Fitting a nanobody to dUTPase

The target is dUTPase, an enzyme that hydrolyses dUTP and so helps keep uracil out of DNA. The site combines an exposed strand, its flanking loops and a neighbouring helical surface.

Target sequence: MDLSKLFEMQRELDERIVREKGLDGQNLLPNKVLALQVELAELANEWQGFKHWKTNRQPKEGMLEEYVDCLHFILSIGLSGNIGTIEWEQIEPYKAKSTIQQFIGLFEYTSRLLEDITVYVDIWSSFIGLGEMLEFTWDEVEAAYMRKNAVNHHRQESGY

Starting nanobody: EVQLVESGGGLVQPGGSLTLSCAASGSIQSYARMAWYRQAPGKKRELVAEIFNKGAKLYMDSVKGRFTISRDNAKNSVYLQMNSLRAEDTAVYYCAARKYIDYPHYKTHWGQGTLVTVSS

Predicted structure:
């Protein structure tokens, strides 16, 4: 997996947003952490496996889109955290004993991030592991990221 | 309990190079990842570089292209090759090893640190 392409694409979008919204010099890391937590919750809602009160707990159609929304903010956080390069020979995914535990762990790591930027690596390992548990391939994730990145650029053009 | 001993620190001129070594008292293959951190006077300890058990590497922006992390599992050692050193690289450098206890918690073992001073 080569993350440098995705980081470059994310940098272009992030720099555009900062420039066009007049946000130069602002610390946006807290905003991005909260946004990631929101998108993690939306992903869990599409997954539905924690909803013990429902008869139908099958994943909804929007699960890949929400996973990509999480990916967007994870990349954006790395840029704010001054992560300069990732030289990956292999991403080492981590998988908890259950998908519920995987989600809870990601919420815990993201809650620590503002106090300890080094958990960013744990977020990556856990996020890739989550994608495998949800049965996503990297090819479909990357393709969906590229489509969503184009949509996000278009939203900036329209005043979103 | 693994013990980590750093070595290779010292005084070096700007533009110079140093290689830091971290020797572990036991197998480093049982750890999810090994890392170098640094702490300058009056600053928080910060990540410098990290190497995963299978060789994937991550570098902070401040050292990108200048530092290289590596591991030698047979010697239970981790290295940091530091090139093109700058005054702002002056810090105590710490080796760290992280191992899962129960997800999402790690236990982090720290070395005692080795001082790097970059000065004319």

Every structure and binding effect described here is computed, not measured. Residues are numbered sequentially along each chain, without an antibody scheme.

At the start, the binder's CDR2 pairs backbone to backbone with the target around Thr85 and Glu87. Its CDR3 lies against target Tyr94, Gly105 and Tyr109, while Arg33 in CDR1 forms a salt bridge with target Asp122. Every swap is in the binder, and each variant is built on the running best and compared with it.

Problem: Is there any binding benefit from Tyr31→Ile + Gly55→Ser + Ile101→Pro + Tyr106→Phe?

Solution: Yes, a predicted benefit, and this becomes the running best. In CDR2, Gly55 only grazed the target, whereas serine hydrogen-bonds to the backbone of target Glu89, Gln90 and Glu92. In CDR3, Pro101 gains contact with target Tyr109, and Phe106, lacking the hydroxyl, keeps that same partner while adding target Arg112 and Val119. Position 31 stays out of steady contact. The new contacts plausibly help, but no swap can be credited alone.

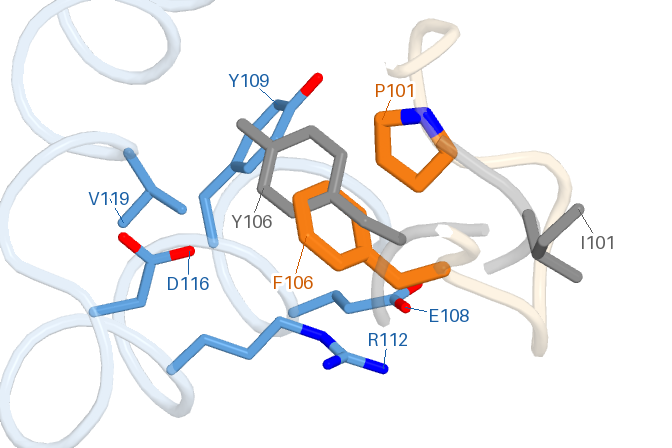
Tyr106→Phe and Ile101→Pro near target Tyr109, Arg112 and Val119, with the old binder laid onto the new pose, old side chains gray, new ones orange and target residues blue. Throughout, dashed lines are the polar contacts of just the one model drawn; the text goes by what most predictions agree on, which may be fewer bonds.

Problem: Does Tyr59→Trp + Phe106→Leu improve complementarity at the interface?

Solution: No, predicted binding worsens sharply. Binder Tyr59 paired with the backbone of target Thr85, and Phe106 rested against target Tyr109 and Arg112. The variant cannot be placed reliably, so crowding at the strand or loss of ring packing can only be suspected.

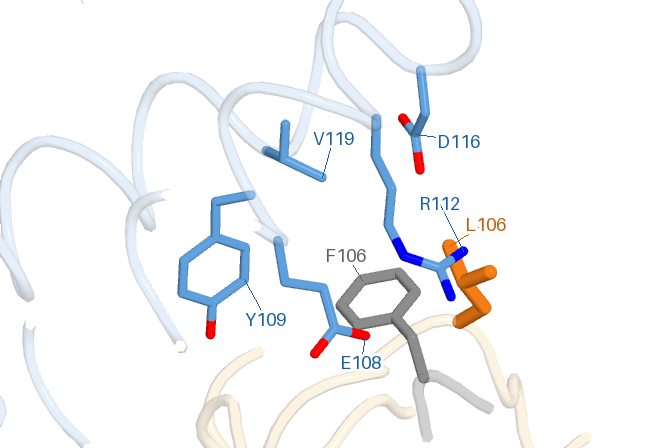
Phe106→Leu near target Tyr109, Arg112 and Val119, with the variant laid onto the earlier pose.

Problem: Is Tyr100→Phe + Tyr103→Phe a help, a hindrance or neither?

Solution: A predicted help, and both swaps carry forward. Each removes a hydroxyl from a CDR3 ring. Position 100 loses its contact with target Tyr94, while position 103 moves from target Ile104 to Gly105 and Glu108. Glycine leaves room on a helix for a flat ring, which may explain the gain, although the swaps are not separated.

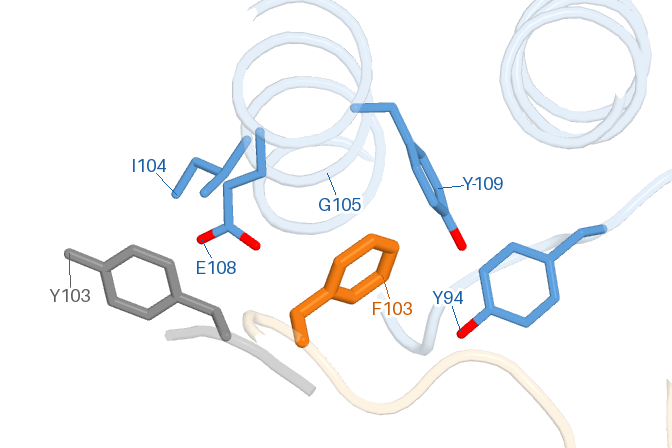
Tyr103→Phe beside target Ile104, Gly105 and Glu108.

Problem: Does binding gain anything from Ser55→Arg + Pro101→Gly?

Solution: Nothing; the pair is a large predicted liability. Binder Ser55 bonded to the target's loop backbone, and Pro101 lay against target Tyr109. No dependable pose emerges. Arginine may be too long for that spot, and glycine may loosen CDR3.

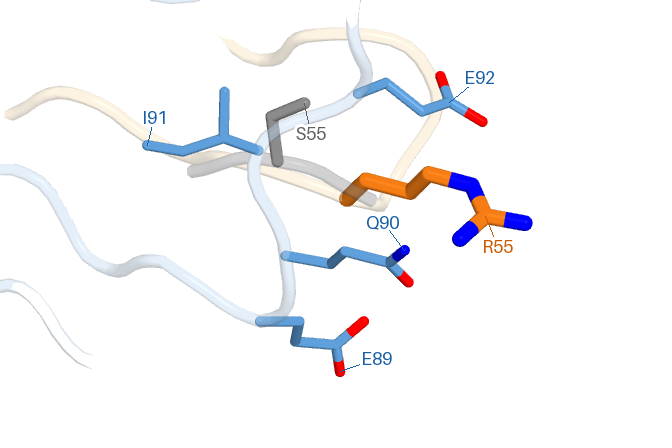
Ser55→Arg beside target Glu89, Gln90 and Glu92.

Problem: Does Arg33→Pro + Ser55→Phe make for a better fit?

Solution: No, computed binding is far worse, and the pose is uncertain. Proline cannot reproduce the salt bridge from binder Arg33 to target Asp122 or its hydrogen bond to target Thr118. Phenylalanine replaces the small hydroxyl group at 55 with a bulky ring. Either could be responsible.

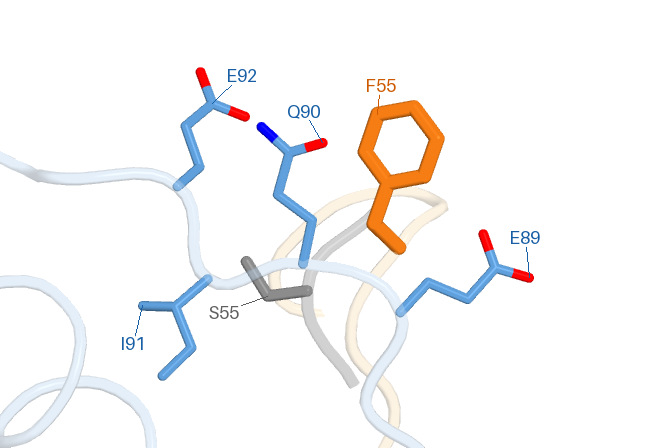
Ser55→Phe beside target Gln90, Ile91 and Glu92.

Problem: What is your verdict on Lys54→Gly + Ser55→Gly?

Solution: A major hindrance to predicted binding. Binder Lys54 lay against target Glu92, and Ser55 bonded to the same loop. The glycines merely brush it, and binder Pro101 also loses target Tyr109. Adjacent glycines probably make this turn more flexible while removing its hold.

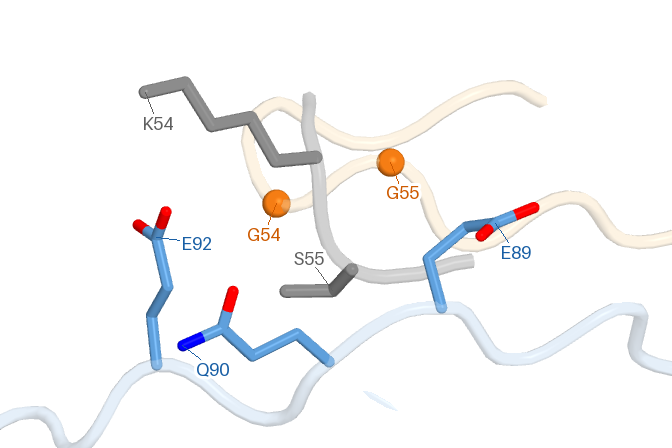
Lys54→Gly and Ser55→Gly near target Glu89, Gln90 and Glu92, with the old binder laid onto the new pose.

Problem: Any binding benefit from Ser55→Thr + Phe103→Tyr?

Solution: Yes, a large predicted benefit, giving a new running best. Threonine keeps hydrogen bonds to target Glu89 and Glu92 and, with its extra methyl group, also nestles against target Trp88 and Ile91. The restored Tyr103 covers target Gly105 and Glu108 and adds Tyr109. Nearby, binder Phe100 gains target Tyr109 and Asp122, while Pro101 shifts to target Tyr94. Fuller packing by both loops is a plausible reason, with each swap's share unknown.

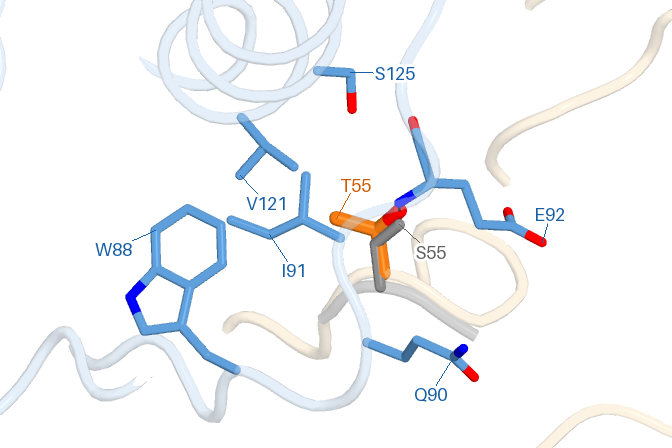
Ser55→Thr among target Trp88, Ile91 and Glu92.

Problem: Does Phe52→His + Pro101→Asp improve the match to the target?

Solution: No, modelled binding worsens. His52 in CDR2 still touches target Val121, but Asp101 gives up proline's contact with target Tyr94, and binder Phe100 and Asp102 lose contacts with target Tyr109. Proline's rigidity may have positioned these neighbours, and polar histidine may suit valine less well.

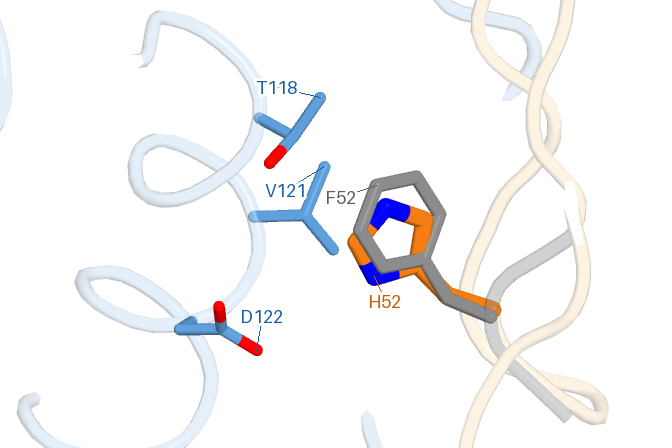
Phe52→His near target Thr118, Val121 and Asp122.

Problem: Would Phe52→Leu + Phe106→Ser help, hinder or do neither?

Solution: It is predicted to hinder. Leu52 retains contact with target Val121, but Ser106 no longer reaches target Tyr109 and Arg112, and binder Arg33 loses target Thr118. Serine presumably cannot cover the surface that the ring did, though leucine may contribute to the loss.

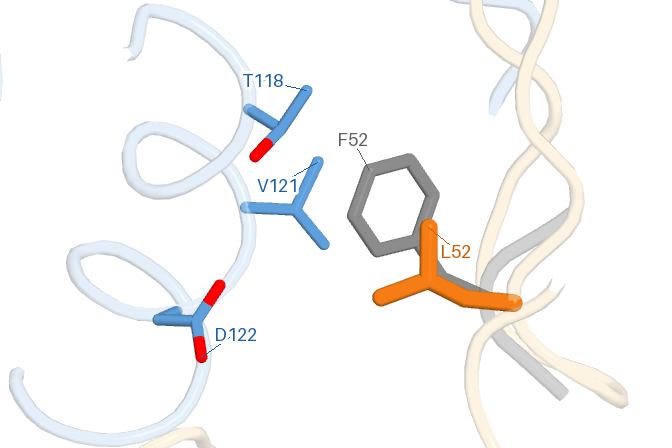
Phe52→Leu near target Thr118, Val121 and Asp122.

Problem: Is anything gained from Arg33→Tyr + Phe52→His + Leu58→Tyr + Arg98→Lys?

Solution: No, this is a severe predicted liability with no trustworthy pose. Binder Arg33 and Arg98 formed salt bridges with target Asp122 and Asp116, respectively. Tyrosine removes one charge and lysine shortens the other's reach. That may matter at this acidic patch, but the CDR2 swaps prevent a clean reading.

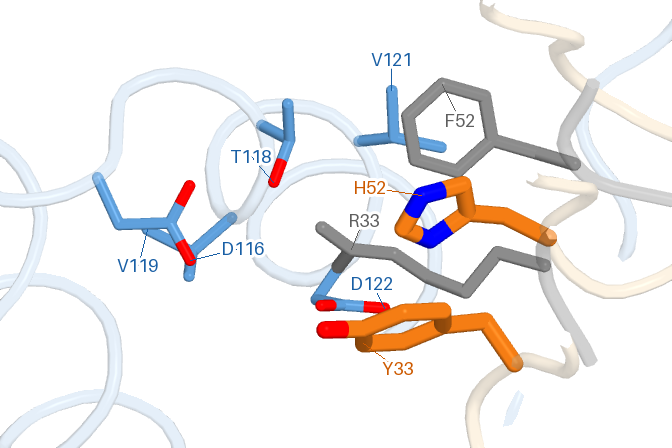
Arg33→Tyr and Phe52→His near target Thr118, Val121 and Asp122.

Problem: Does Pro101→Met + Tyr103→His improve complementarity?

Solution: No, predicted binding falls steeply. Met101 trades target Tyr94 for packing and a backbone hydrogen bond at target Tyr109. However, His103 keeps none of tyrosine's helix contacts, and binder Phe100 and Asp102 both lose target Tyr109. The local gain appears too small to offset these losses.

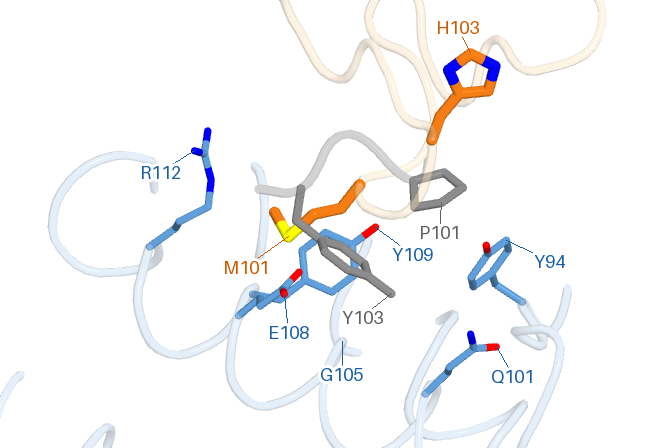
Pro101→Met and Tyr103→His near target Tyr94, Gly105 and Tyr109.

Problem: How would you judge Tyr59→Gln + Tyr103→Lys?

Solution: As a strong predicted hindrance. Gln59 keeps the backbone pairing with target Thr85 and adds Gly84, but loses the packing against target Glu87. Lys103 finds no lasting partner where tyrosine covered target Gly105, Glu108 and Tyr109. Flexible polar chains seem poor substitutes for these rings, even with strand pairing intact.

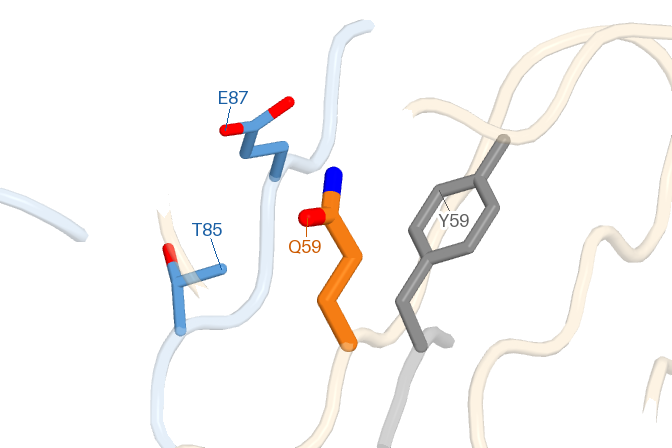
Tyr59→Gln beside target Thr85 and Glu87.

Problem: Does Ala56→Gly + Leu58→Val bring any binding benefit?

Solution: None; it is a heavy computed liability, and the binder's placement becomes unreliable. Binder Ala56 sat against target Trp88, while Leu58 only skimmed target Ile83, Thr85 and Ile86. Trimming them may remove support from the paired strand, though such modest contacts do not fully explain so large a drop.

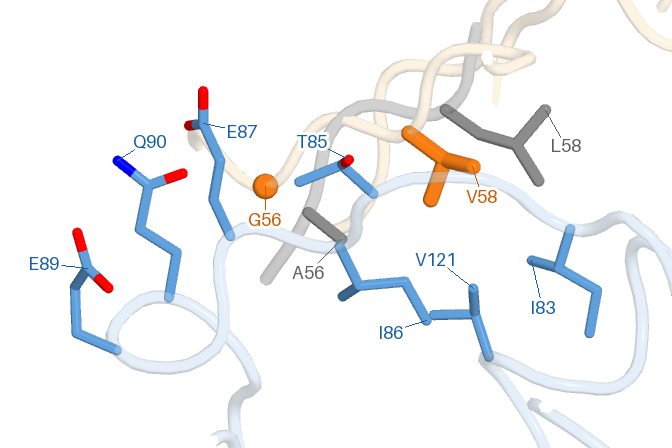
Ala56→Gly and Leu58→Val near target Ile83, Ile86 and Glu87.

Problem: Does the interface fit better with Phe52→Leu + Thr55→Ser + Tyr59→Val + Arg98→Asn?

Solution: No, expected binding is much worse, without a credible pose. The CDR2 swaps shrink side chains that touched target Val121, Trp88, Ile91 and Glu87, and neutral Asn98 cannot form a salt bridge with target Asp116. Serine served at 55 in earlier running bests, so the cost may be cumulative.

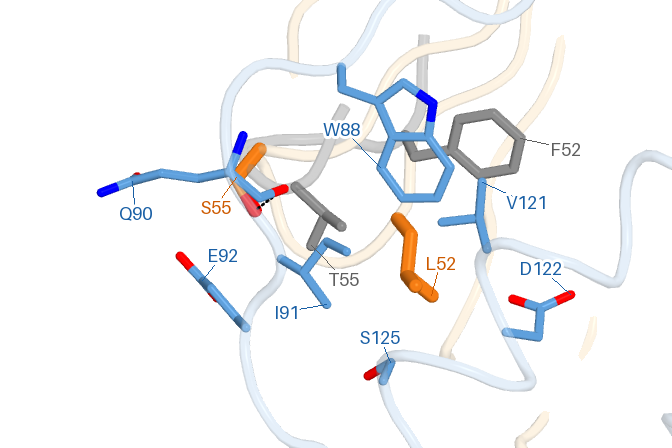
Thr55→Ser and Phe52→Leu near target Trp88, Ile91 and Val121.

Problem: Is Thr55→Gly + Phe100→Tyr + Pro101→Ile + Tyr103→Trp a help, a hindrance or neither?

Solution: A large predicted hindrance. Trp103 spreads across target Tyr94, Ala96, Gly105 and Tyr109, but the pose shifts. Binder positions 100 and 101 lose steady contact, and Gly55 gives up threonine's packing and hydrogen bonds. One well-connected ring apparently cannot make up for weaker contact elsewhere.

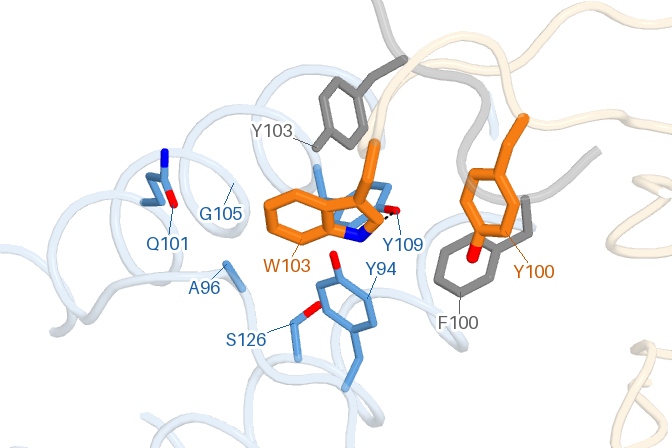
Tyr103→Trp and Phe100→Tyr near target Tyr94, Gly105 and Tyr109, with the old binder laid onto the new pose.

Problem: Any benefit from Phe52→His + Lys54→Gly + Thr55→Gly + Phe100→Tyr?

Solution: None; predicted binding suffers greatly. His52 still meets target Val121, and Gly54 bonds through its backbone to target Glu92, but Gly55 loses target Trp88 and Ile91. Where Phe100 spanned target Tyr94, Tyr109, Asp122 and Ser125, tyrosine keeps only the first. Thinner packing in both loops is the likely cost.

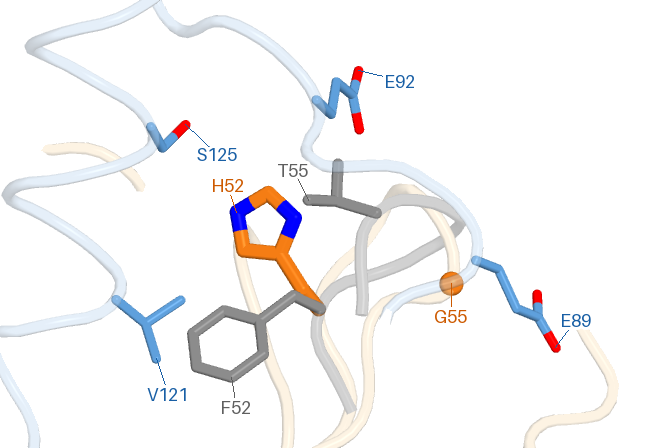
Thr55→Gly and Phe52→His near target Glu89, Glu92 and Val121, with the old binder laid onto the new pose.

Problem: Does Tyr59→Lys + Pro104→Tyr improve the fit?

Solution: No, modelled binding worsens markedly, and no pose is convincing. Lysine offers a complementary charge near target Glu87 but removes the ring that lay against it. Binder Pro104 hardly touched target Glu108, so any cost there may come from added bulk or a reshaped CDR3.

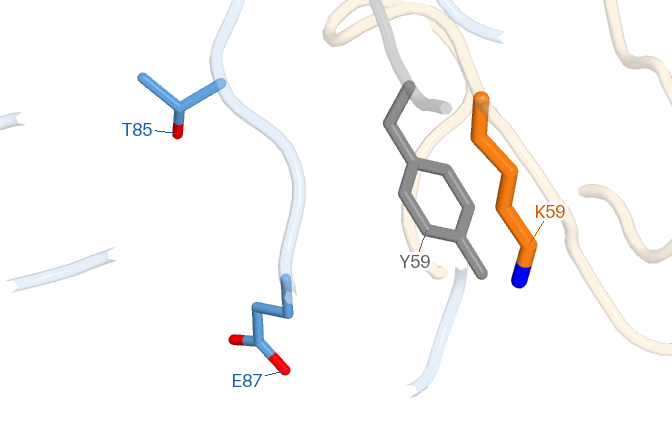
Tyr59→Lys beside target Thr85 and Glu87.

Problem: What is your verdict on Phe100→Leu + Asp102→Glu?

Solution: A predicted hindrance. Of phenylalanine's partners, Leu100 keeps only target Tyr94. Binder Asp102 hydrogen-bonded to target Tyr109 despite lying near the like charge of target Asp122, whereas the longer glutamate makes no stable contact. Binder Pro101 and Tyr103 lose packing too, suggesting that this stretch fits as a unit.

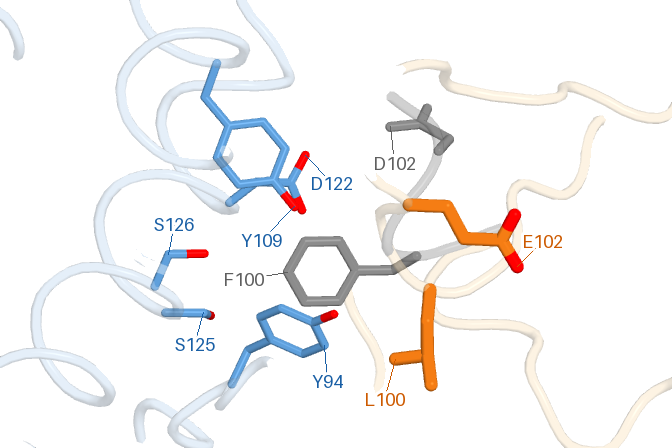
Phe100→Leu and Asp102→Glu near target Tyr94, Tyr109 and Asp122.

The overall best is the variant produced by Ser55→Thr + Phe103→Tyr. Its net difference from the start is Tyr31→Ile + Gly55→Thr + Tyr100→Phe + Ile101→Pro + Tyr106→Phe. It is predicted to bind far better than the starting design, with a confidently modelled interface.

Final sequence: EVQLVESGGGLVQPGGSLTLSCAASGSIQSIARMAWYRQAPGKKRELVAEIFNKTAKLYMDSVKGRFTISRDNAKNSVYLQMNSLRAEDTAVYYCAARKFPDYPHFKTHWGQGTLVTVSS

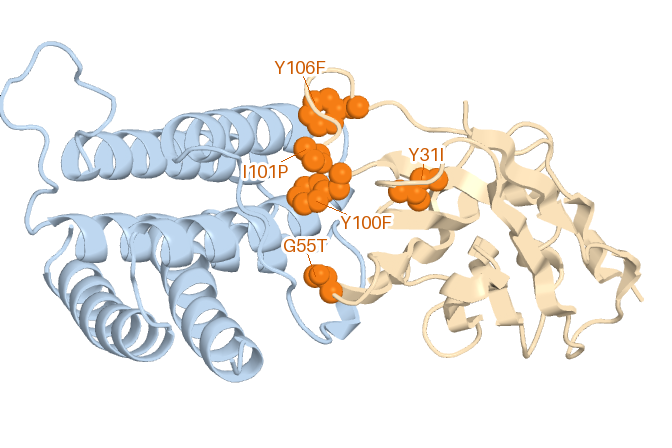
The whole final complex, with the target pale blue, the binder pale orange and side chains that differ from the start as orange spheres.

Along the target's strand and adjoining loop, the predictions favor backbone pairing through binder Lys54, Thr55, Lys57 and Tyr59. Position 55 does best with a small hydroxyl-bearing side chain, especially threonine, which also reaches target Trp88 and Ile91. Binder Ala56 and Phe52 add nonpolar contact with target Trp88 and Val121.

On the helical surface, they favor aromatic Phe100, Tyr103 and Phe106 around target Tyr109, with rigid Pro101 and short, hydrogen-bonding Asp102 in the same loop. Binder Arg33 and Arg98 supply positive charges for target Asp122 and Asp116.

Because the swaps come in groups, these preferences are inferences. Within that limit, the predictions argue against glycines at binder positions 54 to 56, bulk at 55, replacing Tyr59, Pro101 or either arginine, and exchanging those CDR3 rings for smaller or charged side chains.